Student: Which surface of the target does this antibody Fv cover? The target is a bacterial DUF4382 domain-containing protein.
Target sequence: MRVRPRGQNPLLLAPLLSFWLVACAGDPELRPDDVLRVELGLGDRDQVHRIVIMGGDRERASPLETVVNSGGYVEFVTADWLVHEIVFELDSLSADARAFLERTDQVASPPLLRRDSRYVVHFADGPPGRYPFVLEGNGAPGRGVVVLEAGP
Starting design: VH: EVQLVQSGAEVKKPGSSVKVSCKASGGSFRNSVISWVRQAPGQGLEWMGGYVPLVGKANYAQKFQGRVTITADESTSTAYMELSSLRSEDTAVYYCARRPLTIAIQSPSGPDRKVYWGQGTLVTVSS VL: DIQMTQSPSSLSASVGDRVTITCRASQSISRLNNWYQQKPGKAPKLLIYDASNLQSGVPSRFSGSGSGTDFTLTISSLQPEDFATYYCQQDFKLPFTFGQGTKLEIK

A model of the two together, with the target as the first chain:
């Protein structure tokens, strides 16, 4: 059953309204935290996929692969006090994906110098596909990928 | 160093519209908050609205909702503010201002939130 | 919208005086209150950000304090160049807002 609104009874509308709000609000686990809500004005409908970055002998992303819907956000967050940079691998992108990242100035992060530093990428109208990235820092380079799905 | 250059002074008739530009050089345009602030003669600062390029949304003070439109062109690092249905009380100096997003500040000693201001644009609305 | 209310609206003081200006937010803004100085014919200049952090290039006689709803700007020893209007501003939540201003006149 897709949608069967009934405006005759407020109690019957409450379940339908709850269903609509949940569907429109997206995945609760991907909701922005208070920092992003306050500074960026994000709300319950915005989806934020977090990738934790840490160093050591090798730069590491957790998770290694992140699936993101169209219009979603990726937030890279550092978990240590080492220096990190995130750089999308332009030569591994389609021409359209490369143009999107260049046009939006999202090819590379600044150096991330503190624990809990954030770098946010917004996939507003980026073309669906794979967006591999390299993590650079003091250790050996790490790799990961963002997979951008087509919108609903 | 970030520099903000605004378009020149304008004289407008009541009922018309004005569009002021603010071109930024230096810094990350995407990772900033761009504000438009006006000041009528002898009056205080009035925040009109702002834009966060990363999000692609503008927010407006309630007083200006429906009359102000704030846009940006990332390829030219230029923000625009358009105010419609002009009245004589809209005579003011209009400023753009830009600061980095706090989540984008990467200083070892903590965030440094330097704010840069444009030179101001006088808009005169005369009947 | 979050309202910012300053006190006093104007103030006269002598060179060397300690001056205090206050600002109250209509709701908690954590520490995200800024102080600006504006001289006639000039754009505002940031003095203090995030309640207490002195902007680079600003003299150390300026200081700020507070959190939550109540914030204070202090000038420890007033100088002739400090004649100006001072504004608080919250940038905690869009839309950002300014206080109404405090005009500081030097006797």

Tutor: It covers a helical stretch around target Glu39 and Leu40, a strand running through Val120, and loops near Thr104 and Pro110 to Arg114. HC means heavy chain and LC light chain, with numbering sequential along each. All structures and binding changes here are computed, not measured. Each variant is compared with the template, the best design so far.

Student: Do HC Q106P and S107L together do anything to binding?

Tutor: Yes, they are predicted to weaken it greatly. HC Gln106 in CDR-H3 lies against target Pro110, Pro111 and Leu112 and hydrogen-bonds to Ser117, while HC Ser107 only grazes Arg114. The variant has no reliable pose. Proline cannot make that hydrogen bond and restricts the backbone, but the leucine may share the blame.

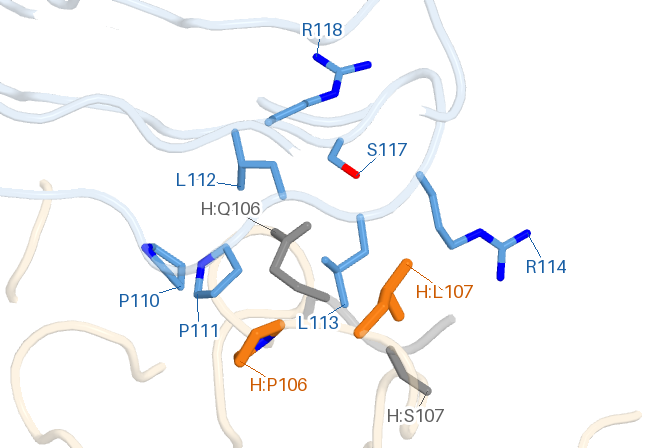
HC Q106P and S107L near target Pro110 to Arg114, with old side chains gray, new ones orange and target residues blue. Here and below, any dashes link polar atoms that lie close in one sampled model; the text counts only contacts that most of the models share.

Student: Is HC R30G with L54N an upgrade over the template?

Tutor: No, it's a large predicted downgrade, with no dependable placement on the target. HC Arg30 in CDR-H1 hydrogen-bonds to the backbone of target Thr104, and HC Leu54 in CDR-H2 rests on target Leu40 and Val120. Glycine removes a side chain and asparagine puts a polar group on a greasy patch, so either could be costly.

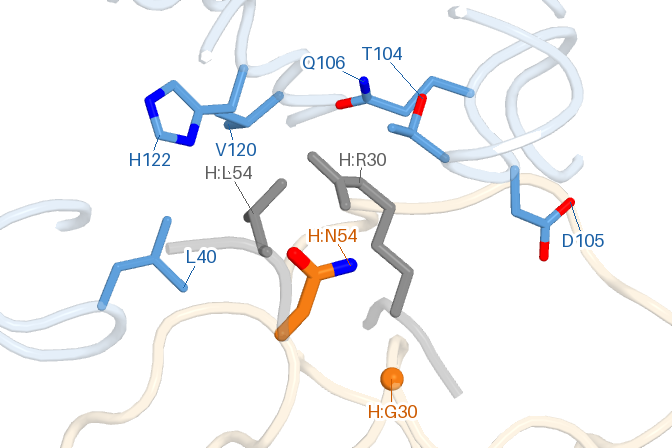
HC R30G and L54N with target Leu40, Thr104, Val120 and His122.

Student: How would HC V55G plus L101K change the interaction?

Tutor: They would weaken it sharply in the model, leaving the pose uncertain. HC Val55 in CDR-H2 touches target Leu40 and Leu42, and HC Leu101 in CDR-H3 touches Glu39 and Leu40. Both replacements take hydrophobic cover from target Leu40, which may outweigh any attraction between lysine and Glu39.

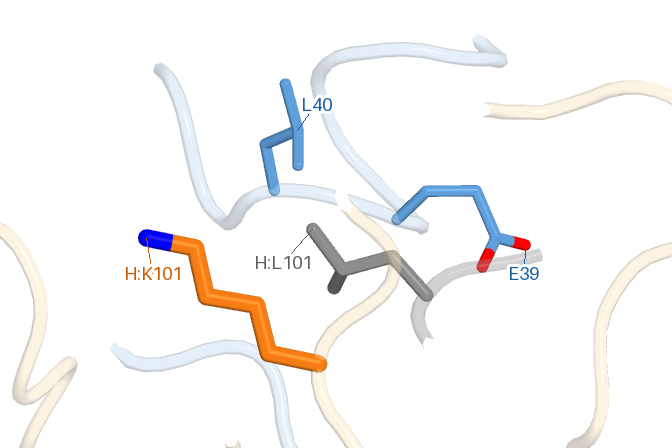
HC L101K beside target Glu39 and Leu40.

Student: Imagine a version differing only by HC I103W and R113K. How would its affinity compare?

Tutor: Its predicted affinity is higher, and it becomes the template. HC Ile103 in CDR-H3 sits on target Leu40, Arg118 and Val120, with a backbone hydrogen bond to Glu39. Tryptophan loses that bond but keeps the packing and extends it to Leu36, Glu39 and Tyr119. HC 113 makes no lasting contact either way, so the broad ring bridging helix and strand is the likelier cause, though it isn't tested alone.

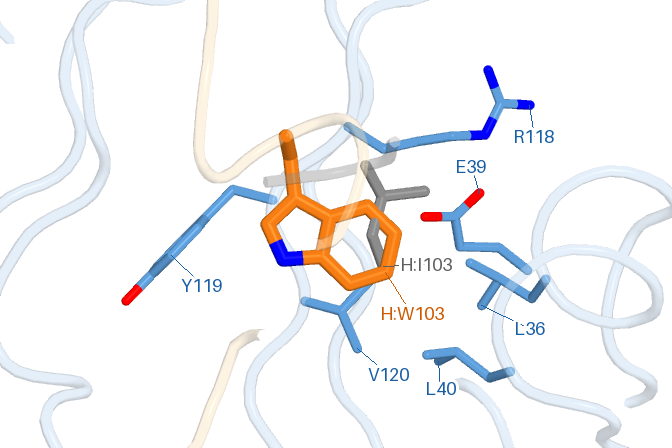
HC I103W among target Leu36, Glu39, Leu40 and Arg118 to Val120, with the old binder laid onto the new pose.

Student: Would the HC V55L and K57R variant outcompete the template?

Tutor: No, it is predicted to lose badly, and no trustworthy pose emerges. In the template, HC Val55 meets target Leu40 and Leu42, while HC Lys57, also in CDR-H2, brushes Gly41. Both replacements keep the chemistry and add bulk, so crowding is one possible explanation.

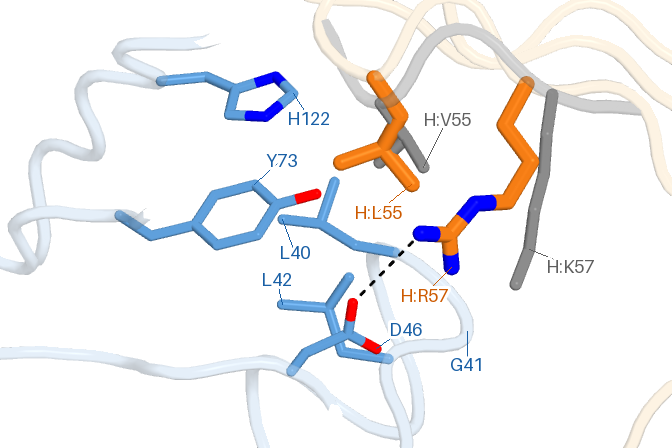
HC V55L and K57R near target Leu40, Gly41, Leu42 and Asp46.

Student: Does HC A104P affect binding at all?

Tutor: Yes, it weakens predicted binding greatly. HC Ala104 scarcely reaches target Pro110, and proline is just as marginal against Pro110 and Arg118. Those contacts don't explain the loss. Proline may constrain CDR-H3 unfavorably right beside HC Trp103.

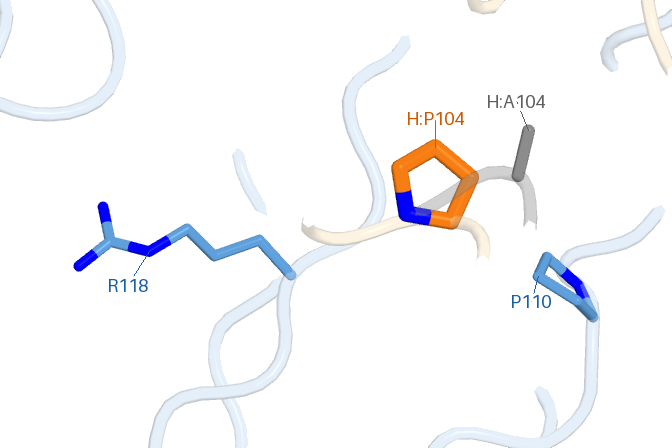
HC A104P near target Pro110 and Arg118.

Student: Is HC S109T an improvement on the template?

Tutor: No, the model makes it a sideways move, so serine stays. Both side chains only skim target Arg114 from CDR-H3, and the extra methyl group apparently finds nothing to grip.

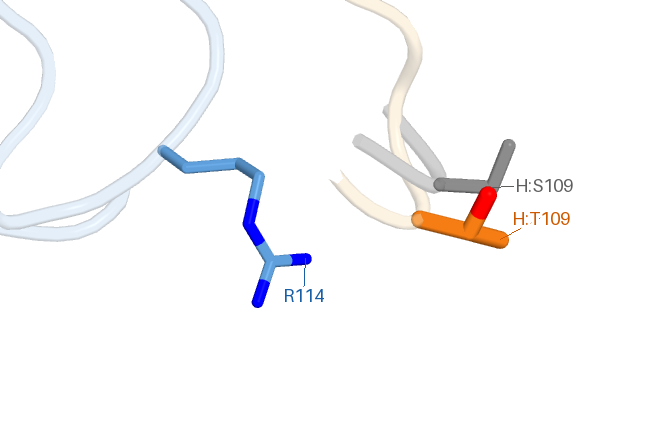
HC S109T beside target Arg114.

Student: What would HC V55Y with R99K do to the interaction?

Tutor: They would weaken it substantially, by prediction. HC Tyr55 keeps target Leu40, trades Leu42 for His122 and hydrogen-bonds to the Val120 backbone. In CDR-H3, the salt bridge from HC Arg99 to target Glu39 disappears, with lysine merely grazing Val38. The binder shifts, and HC Arg30 gains a salt bridge to target Asp105 while HC Leu54 leaves Leu40. New contacts seem not to repay the lost ones, and either replacement could be responsible.

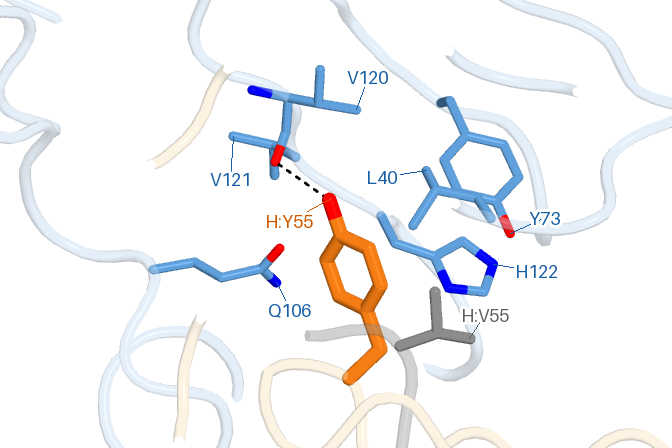
HC V55Y near target Leu40, Val120 and His122, with the old binder laid onto the new pose.

Student: Suppose the only difference is HC V55S. How would the affinity compare?

Tutor: It is predicted to be much higher, and this becomes the template. Where valine only packs on target Leu40 and Leu42, serine hydrogen-bonds to the Leu40 backbone and touches Leu40 and Tyr73. HC Lys57 now settles against target Gly41 and Leu42 and forms a salt bridge with Asp46. A small hydroxyl side chain plausibly satisfies the backbone while letting its neighbor approach.

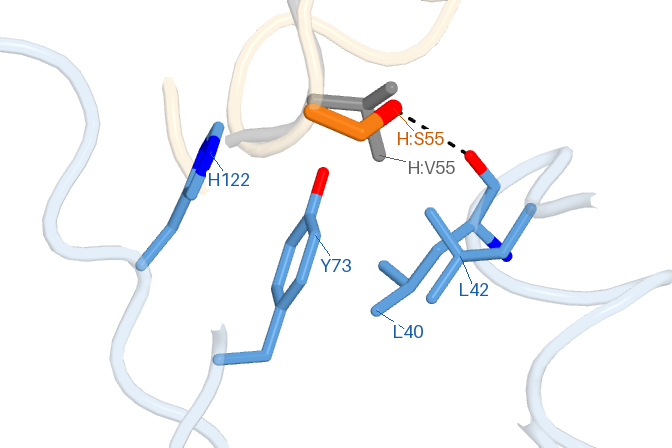
HC V55S among target Leu40, Leu42, Tyr73 and His122.

Student: Would HC S55P beat that template for the target?

Tutor: No, it is expected to lose by a wide margin. Proline still touches target Leu40, but the hydrogen bond and the Tyr73 contact vanish, and HC Lys57 comes away from Gly41 and Leu42. This suggests compactness is not enough, and that serine's hydroxyl or its freer backbone matters.

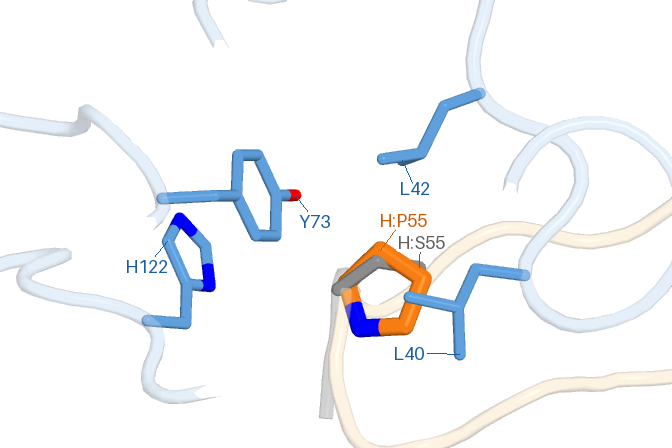
HC S55P with target Leu40, Leu42, Tyr73 and His122.

Student: Does LC F92M do anything to binding?

Tutor: Not really, it's neutral in the model, and phenylalanine stays. In this template, LC Phe92 in CDR-L3 has only a glancing contact with target Val38, as does methionine. HC Gln106 slips off target Pro110 without evident cost.

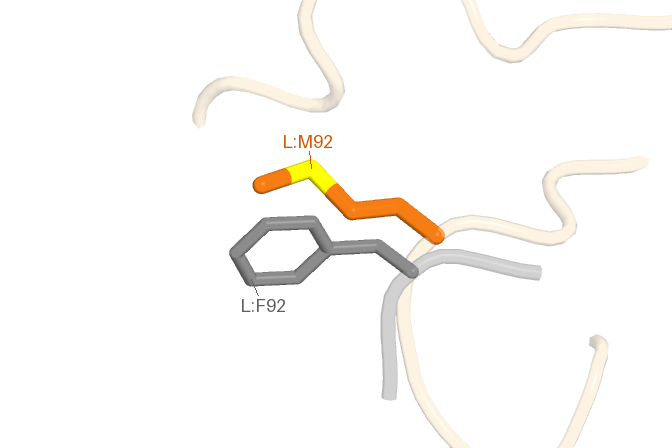
LC F92M, with no target residue close enough to be drawn.

Student: Is HC L101F with P108K an upgrade?

Tutor: No, it's a steep predicted downgrade. HC Phe101 keeps target Leu40 but loses Glu39. Further along CDR-H3, the backbone hydrogen bond from HC Pro108 to target Arg114 goes, and lysine finds no stable partner. The binder moves, gaining hydrogen bonds to the target backbone at Glu39 and Gly41 but pulling HC Arg30 off Thr104. Ring bulk or a positive charge near target Arg114 could each contribute.

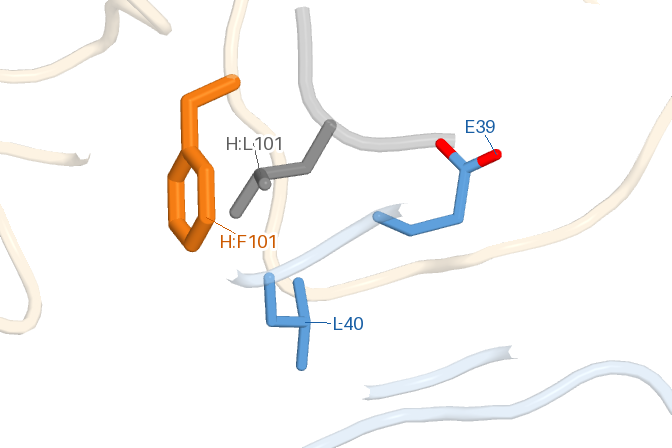
HC L101F beside target Glu39 and Leu40.

Student: How would HC V52I and LC K93R change the interaction?

Tutor: The prediction is that they would weaken it. HC 52 in CDR-H2 rests on target Leu40 as either valine or isoleucine. LC Lys93 in CDR-L3 skims target Val38, and arginine skims Asp34 as well. HC Gln106 loses target Pro110, but that also happens in the neutral LC F92M variant, so the contacts leave this decline unexplained.

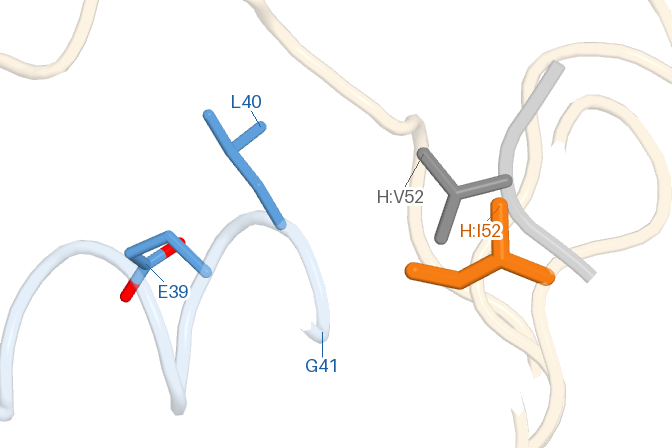
HC V52I near target Glu39, Leu40 and Gly41.

Student: Picture the template with just LC F92G. How would its affinity compare?

Tutor: Predicted affinity is roughly unchanged, so the template stands. Glycine, like phenylalanine, hardly meets target Val38, while HC Gln106 exchanges its Pro110 contact for a hydrogen bond to target Ser117. Since the whole ring can go, it probably contributes little here.

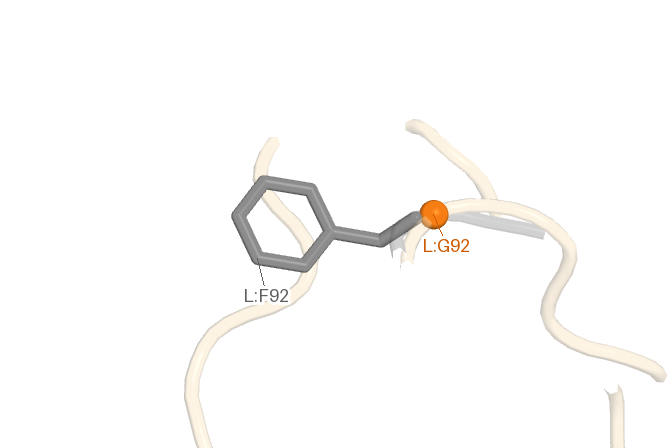
LC F92G, with no target residue near enough to appear.

Student: Would a variant with HC R30G and LC F96Y outcompete the template?

Tutor: No, it would lose heavily in the model. Glycine gives up the hydrogen bond and packing that HC Arg30 makes at target Thr104. LC Phe96 in CDR-L3 lies against target Val38, whereas the more polar tyrosine holds no steady contact. HC Trp103 also loses target Tyr119. Both variants containing HC R30G fare poorly, but each has a second replacement, so its share remains uncertain.

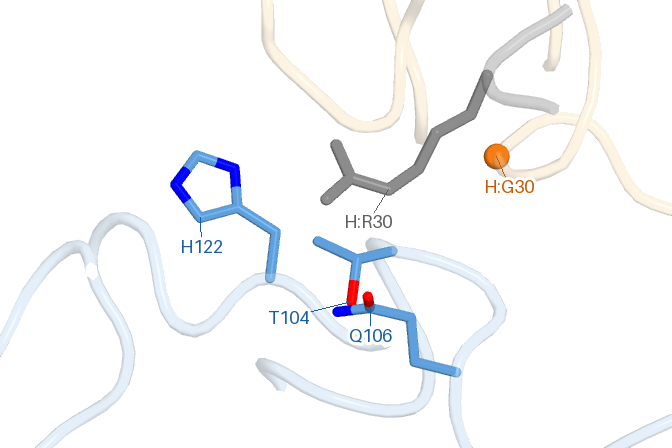
HC R30G near target Thr104, Gln106 and His122.

Student: Does HC S107A make any difference to binding?

Tutor: Not really, the predicted effect is neutral and serine is kept. It brushes target Leu113 and Arg114, and alanine brushes only Leu113, so the hydroxyl seems dispensable.

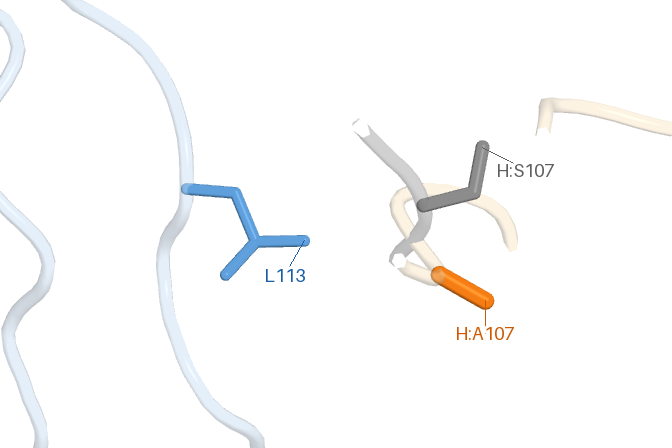
HC S107A beside target Leu113.

Student: Is HC P108D with LC F92P a step up from the template?

Tutor: No, it's a large step down in predicted binding. HC Asp108 lies against target Arg114 but forms no salt bridge, and the backbone hydrogen bond is gone. LC Pro92 still only grazes target Val38. HC Lys57 loses target Leu42, and HC Trp103 loses Tyr119. Since LC 92 tolerates methionine and glycine, suspicion falls on HC 108, though proline could also distort CDR-L3.

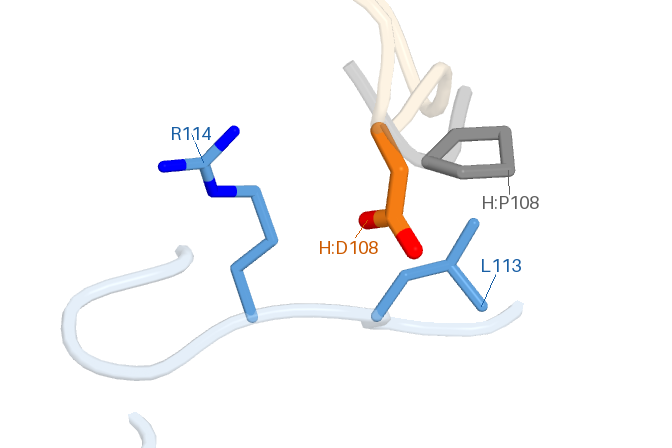
HC P108D with target Leu113 and Arg114.

Student: Which design comes out best overall?

Tutor: The one carrying HC I103W, R113K and V55S, which is predicted to bind far better than the start, with a confidently modelled interface.
Final design: VH: EVQLVQSGAEVKKPGSSVKVSCKASGGSFRNSVISWVRQAPGQGLEWMGGYVPLSGKANYAQKFQGRVTITADESTSTAYMELSSLRSEDTAVYYCARRPLTWAIQSPSGPDKKVYWGQGTLVTVSS VL: DIQMTQSPSSLSASVGDRVTITCRASQSISRLNNWYQQKPGKAPKLLIYDASNLQSGVPSRFSGSGSGTDFTLTISSLQPEDFATYYCQQDFKLPFTFGQGTKLEIK

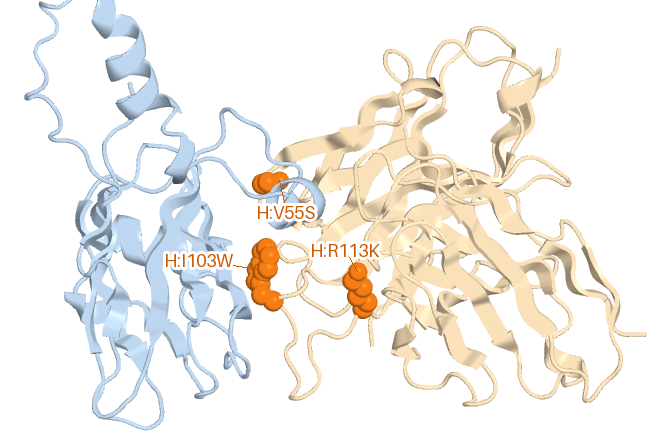
The whole final complex, target pale blue and binder pale orange, with side chains that differ from the start as orange spheres.

Student: So what does this target want from a binder?

Tutor: The predictions favor a heavy-chain grip centered on target Glu39 and Leu40. HC Val52, Leu54 and Leu101 give Leu40 hydrophobic cover, while a broad aromatic at HC 103 spans helix and strand. HC Arg99 supplies a positive charge for target Glu39, and HC Thr102 adds hydrogen bonds to it. The clearest preference is for a small hydrogen-bonding serine at HC 55, with HC Lys57 reaching target Asp46.

Around the rim, the favored design keeps HC Arg30 on target Thr104, HC Pro108 at Arg114 and LC Phe96 on Val38, though these are only ever replaced in pairs with something else. LC 92 accepts methionine or glycine, and HC 107 and 109 accept small swaps, all without predicted gain. The models argue against proline at HC 55 or 104. Less firmly, because the evidence comes from paired replacements, they also discourage proline at HC 106, extra bulk at HC 55, charge at HC 108 and stripping hydrophobic cover from target Leu40.